# A minibinder against the PX domain of sorting nexin-14

The target is the PX domain of human sorting nexin-14.

Target sequence: PYVDFFEDPSSERKEKKERIPVFCIDVERNDRRAVGHEPEHWSVYRRYLEFYVLESKLTEFHGAFPDAQLPSKRIIGPKNYEFLKSKREEFQEYLQKLLQHPELSNSQLLADFLSPNGGET

Starting binder: NEELDYALDLAGEIVNSNMSDDEAINASLYVLMKFTEIMKNGTPEERAEVQRTDEKYADEYKELDKKMEKREKEERKRRRKRRRKRKRKRKRRH

Modelled complex:
């Protein structure tokens, strides 16, 4: 999957204070290999801090894995226009490492994070 | 431009108020998004206002970033300590 940045679509209805930027994660699932079936593709939208909630939950339930850690949360100065681009890359690498990890790739927490309905909790 | 004025005020509020770390991070992302849009599509006057605000608060944001990073590293250390305690307790019982 890859991650892109845009405003939460629901914010068009709401007060300015509730506009929170989101990352778009395009997910591809290749479980269907039958002839004539294409891989499933879908998008989920996750906020910057939701990636850190995922990391925290994974660490709590599965233990810390040095190879699957996000850098510390950072506040963004107003001039750091490249921050979001670098974070897209960092988050993509993190998710790729989780998907390739022998223990974490099968975690229900990761599956829920990548599922269309998983962001509700 | 009311959206720009709001973003300019919020940029200052992030460093001058008692926001939680998560609130400040969310607010700073909104500010960055709006400032980026203005730098791409804004008038010369709007871009100049964004640049002045960037310069005005640059040092304060840098200091706040350091404080947040330090707090985050300390929290991760405390979590590792608690996990080691739980493992020792389980090992002792078995």

All structures and changes in binding described here are computed, and none has been confirmed by measurement.

## Contacts across the binder's helices

The first step combines Y30L and D54L. The binder's Tyr30, on helix 2, rests against target Arg19. Its Asp54, on helix 3, lies against target Pro78 and Lys79 and hydrogen-bonds to the Lys79 backbone and to Tyr81. The predicted outcome is a large loss of binding, with no reliable placement of the binder. Leucine cannot make aspartate's hydrogen bonds, which is a plausible cause, though either edit could contribute.

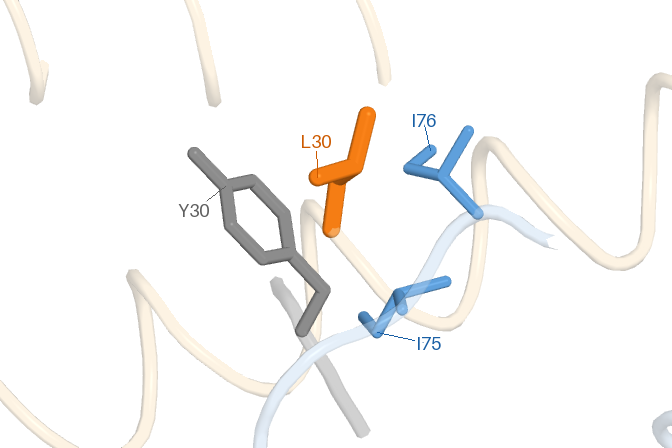
Y30L with the old binder overlaid on the new pose, showing the old side chain in gray, the new in orange, and target Ile75 and Ile76 in blue. The close-ups each come from a single predicted structure, whose polar contacts are dashed; the text follows the consensus of the predictions, so the two can differ.

Next come Y6Q and R79L. Binder Tyr6, on helix 1, has no consistent partner, while Arg79, on helix 3, hydrogen-bonds to target Ser56. Predicted binding is about unchanged, and the starting design stays. Gln6 also finds no steady partner, and Leu79 meets target Asp26 and His41 in a different pose, so we learn little about leucine at the original site.

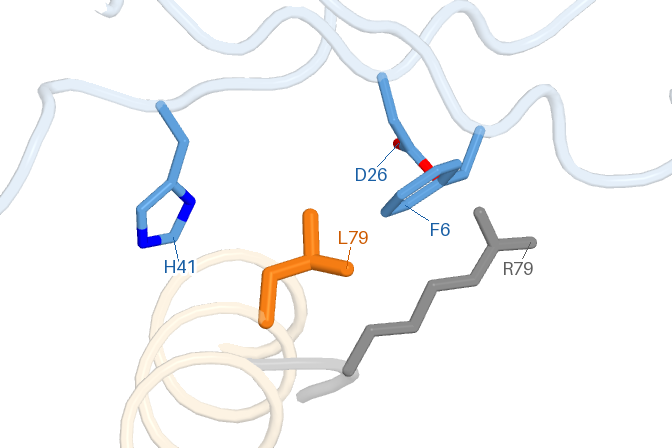
R79L with the old binder overlaid on the new pose, beside target Phe6, Asp26 and His41.

E49L replaces a helix 3 glutamate that makes no lasting contact with the target. Carrying it, the binder is expected to bind much as before, and the edit is dropped. Leu49 does not engage the target either, which probably explains the indifference, although some contacts shift elsewhere.

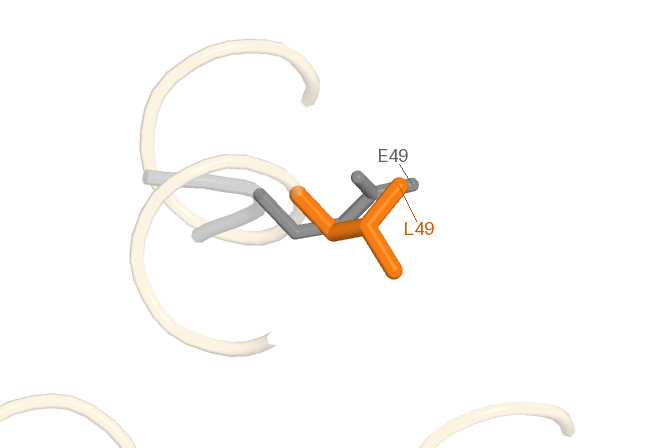
E49L, with no target residue near enough to draw.

## Around target Ile75

M68V shortens a helix 3 side chain that leans on target Ile75. The edit slightly improves predicted affinity and is carried forward. Val68 keeps that contact, while binder Ser28 loses its own with Ile75. A compact, less flexible side chain may cover the isoleucine at lower cost, but the contacts do not clearly explain the gain.

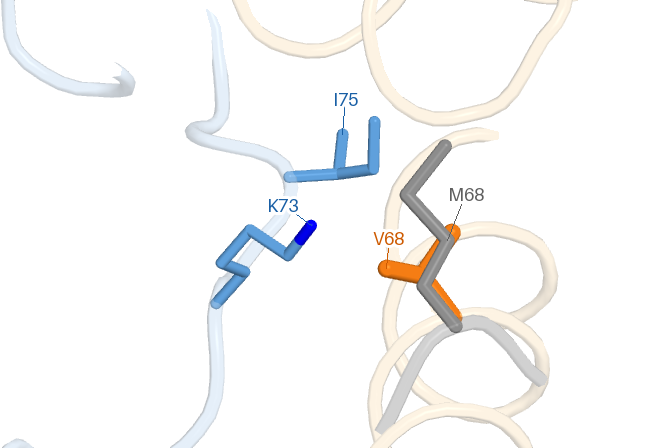
M68V beside target Lys73 and Ile75.

On this background, I25M is paired with R83K. Binder Ile25, on helix 2, nestles among target Tyr48, Leu49, Lys73 and Ile75, and Arg83, far along helix 3, touches target Gly63. Modelled binding trails that of the best design so far, so neither edit is kept. Met25 loses Tyr48, while Lys83 hydrogen-bonds to the backbone of target Thr59 and Glu60. I suspect methionine fits the hydrophobic cluster less well than branched isoleucine, but this step cannot separate the edits.

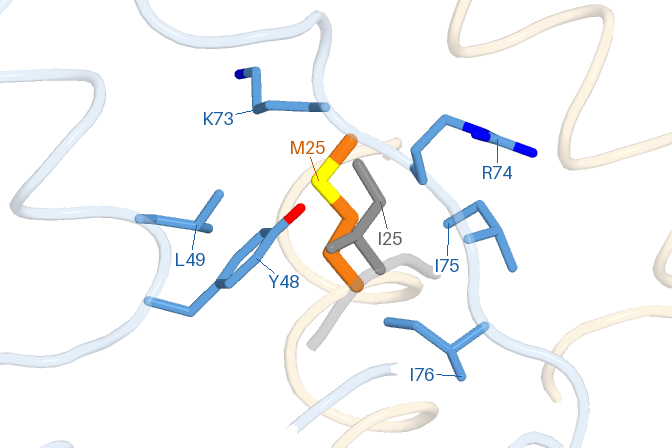
I25M among target Tyr48, Leu49, Lys73, Arg74, Ile75 and Ile76.

## The flanks and the target's Ile75 to Tyr81 loop

Y6W enlarges binder Tyr6, which in the best design so far lies against target Arg19. The variant is predicted to perform far worse and is discarded. No trustworthy pose emerges. The bulkier ring may be hard to accommodate, which would fit the earlier tolerance of glutamine, albeit in another pose.

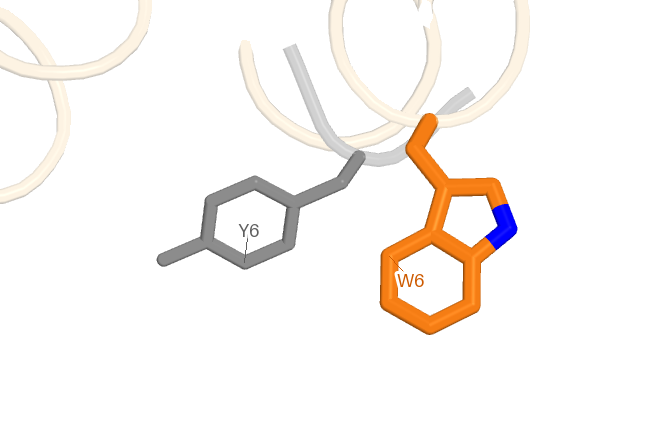
Y6W with the old binder overlaid on the new pose and no target residue within drawing range.

D54A trims binder Asp54, which here touches target Lys79 and hydrogen-bonds to its backbone. The computed outcome is a large loss of binding, so aspartate stays. The variant has no dependable pose. This lone edit suggests that the carboxylate anchors the target loop, and that losing it could be enough to explain the first step too.

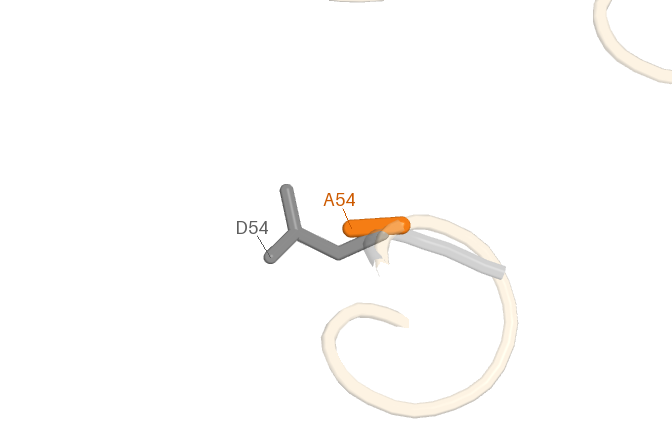
D54A with the old binder overlaid on the new pose and no target residue close enough to show.

R83K now appears alone, replacing the binder arginine next to target Gly63. The prediction is essentially unchanged binding, and the edit is left behind. Lys83 only grazes target Thr59, Gly63 and Ala64. Since this swap is neutral by itself, I25M becomes the likely cause of the loss when the two were paired.

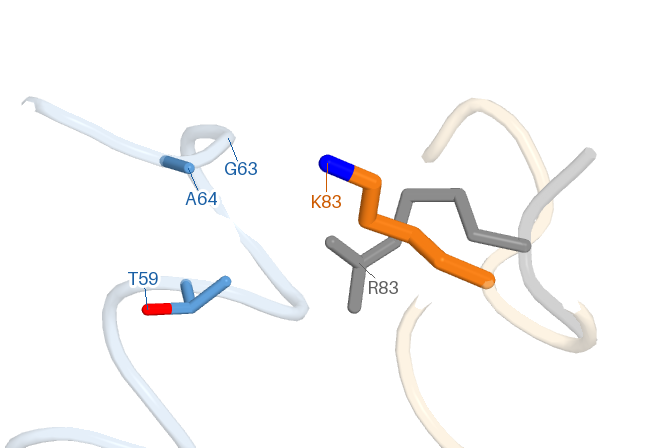
R83K with the old binder overlaid on the new pose, near target Thr59, Gly63 and Ala64.

L32Y and F35I alter neighbouring turns of helix 2. Binder Leu32 is surrounded by target Ile76, Lys79, Asn80, Tyr81, Phe83 and Leu84, while binder Phe35 covers target Pro78. Carrying both, the binder is predicted to be far weaker than the best design so far, and the pair is rejected. The complex can no longer be modelled with confidence. Tyrosine may overfill the leucine's pocket, and isoleucine cannot offer proline a flat aromatic face; either could be responsible.

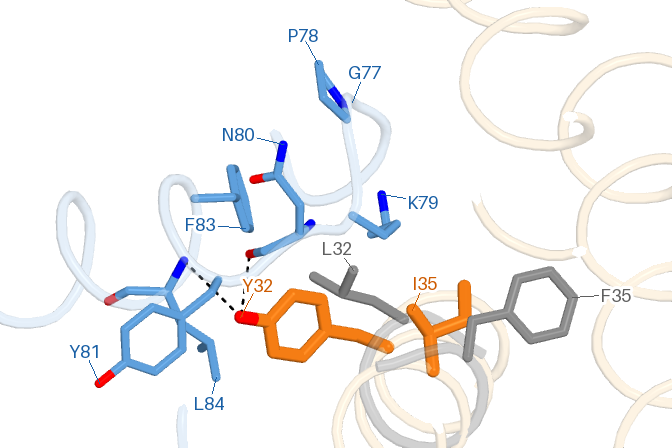
L32Y and F35I with target Gly77 through Tyr81, Phe83 and Leu84.

V68Y puts a large ring where binder Val68 meets target Ile75. It leaves predicted affinity about as it is, and valine is retained. Tyr68 reaches target Lys73, Arg74 and Ile75 and hydrogen-bonds to Lys73, but that lysine loses its salt bridge to binder Asp22 and its contact with binder Ile25. The gains and losses may simply cancel.

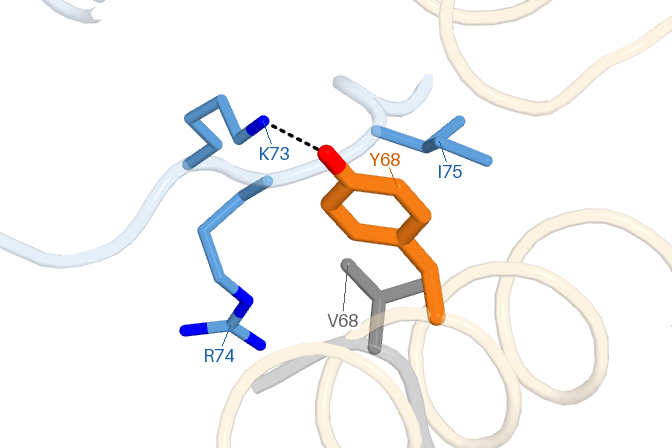
V68Y beside target Lys73, Arg74 and Ile75.

## Along helix 3 and beside target Arg19

K67Q and R83A remove two positive charges from helix 3. Binder Lys67 has no regular target contact, and Arg83 sits against target Gly63. Computed binding slightly surpasses that of the best design so far, and both edits join M68V. Gln67 remains unengaged, Ala83 settles against target Thr59, and nearby binder Arg80 picks up target Ala64. A small side chain may let the helix seat better than arginine or lysine does, though the reduced charge from either edit could also matter.

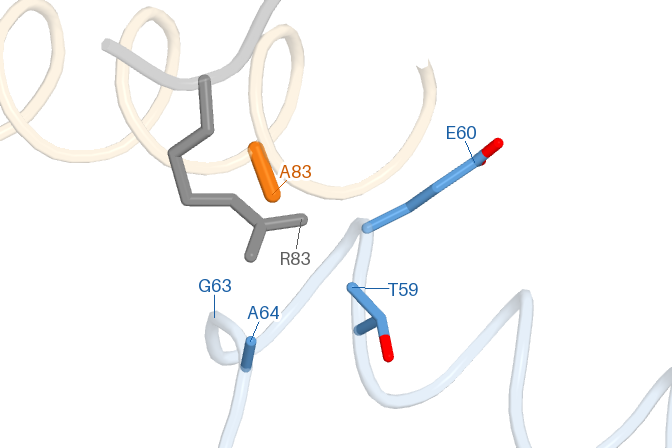
R83A with target Thr59, Glu60, Gly63 and Ala64.

Y30N revisits the helix 2 tyrosine that rests on target Arg19. The variant is predicted to perform better and becomes the best design so far. Asn30 hydrogen-bonds to the Arg19 backbone, and binder Glu37 gains a salt bridge to the same arginine. This charged target loop seems better served by polar partners than by an aromatic ring. Tyrosine is evidently dispensable, although leucine here was never tested alone.

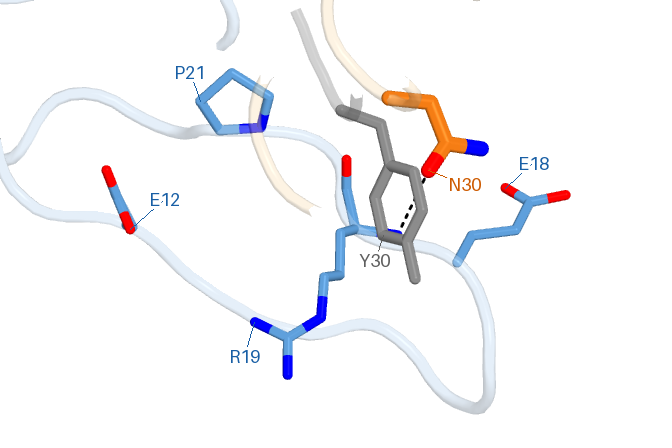
Y30N with target Glu12, Glu18, Arg19 and Pro21.

Q51Y and Y61E both fall on helix 3. Binder Gln51 has no stable partner, whereas Tyr61 lies across target Ile75, Gly77 and Pro78. The predicted outcome is a severe loss of binding, and both edits are set aside. With no credible pose, the reason is a guess, but trading a ring for a charge against this nonpolar stretch looks the likelier culprit.

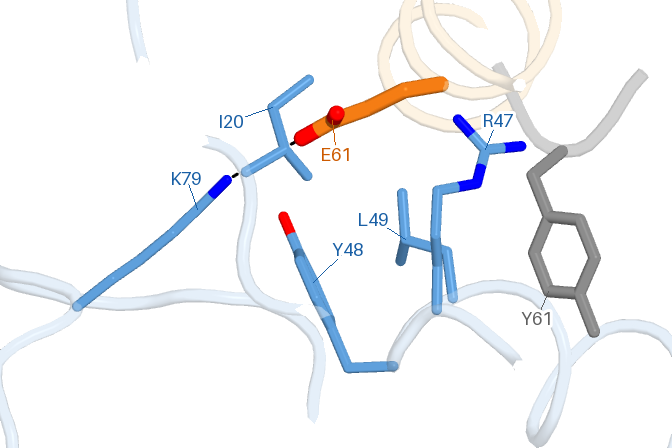
Y61E with the old binder overlaid on the new pose, near target Ile20, Arg47, Tyr48, Leu49 and Lys79.

E72D and R79I lie further along the same helix. Binder Glu72 touches target Ser72 and Lys73, while binder Arg79 hydrogen-bonds to target Ser56 and runs alongside Thr59 and Glu60. Predicted binding improves, and both edits are kept. Asp72 hydrogen-bonds to the backbone of target Lys73, and Ile79 gives up Ser56 but stays against Thr59 and Glu60. The shorter acid may be better placed to reach the backbone, and isoleucine may cover the target helix more compactly, but neither edit can be credited alone.

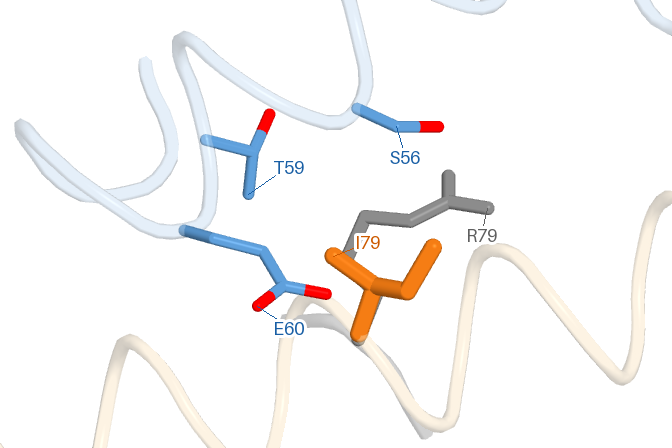
R79I beside target Ser56, Thr59 and Glu60.

## The interface as a whole

The best design overall carries Y30N, K67Q, M68V, E72D, R79I and R83A. It is predicted to bind far better than the starting design, with moderate confidence in the modelled interface.

Final binder: NEELDYALDLAGEIVNSNMSDDEAINASLNVLMKFTEIMKNGTPEERAEVQRTDEKYADEYKELDKQVEKRDKEERKRIRKRARKRKRKRKRRH

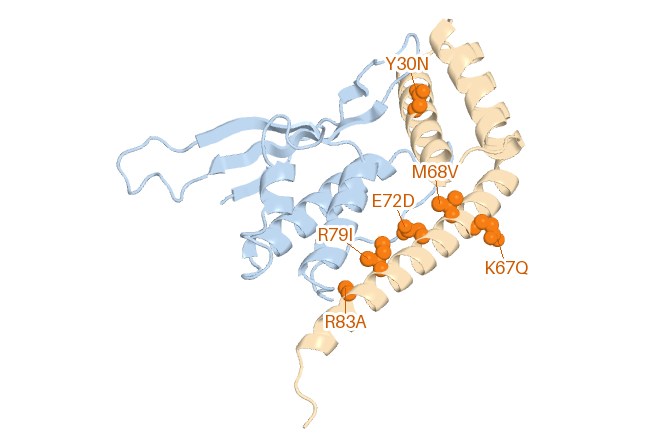
The final complex, with the target in pale blue, the binder in pale orange and side chains that differ from the start as orange spheres.

The predictions favor hydrophobic cover on and around the target's Ile75 to Tyr81 loop. On the binder, that means branched Ile25 and Leu32, compact Val68, and aromatic Phe35 and Tyr61, although positions 32, 35 and 61 were only probed in paired edits. They also favor short polar side chains beside the target's loop backbone: Asp54 above all, Asn30 at target Arg19, and possibly Asp72 at target Lys73. Facing target Thr59, they lean toward nonpolar residues smaller than arginine at binder positions 79 and 83, again on paired evidence.

They argue against removing the binder's Asp54 carboxylate or putting tryptophan at position 6, and more tentatively against methionine at 25, extra bulk at 32, or loss of the rings at 35 and 61.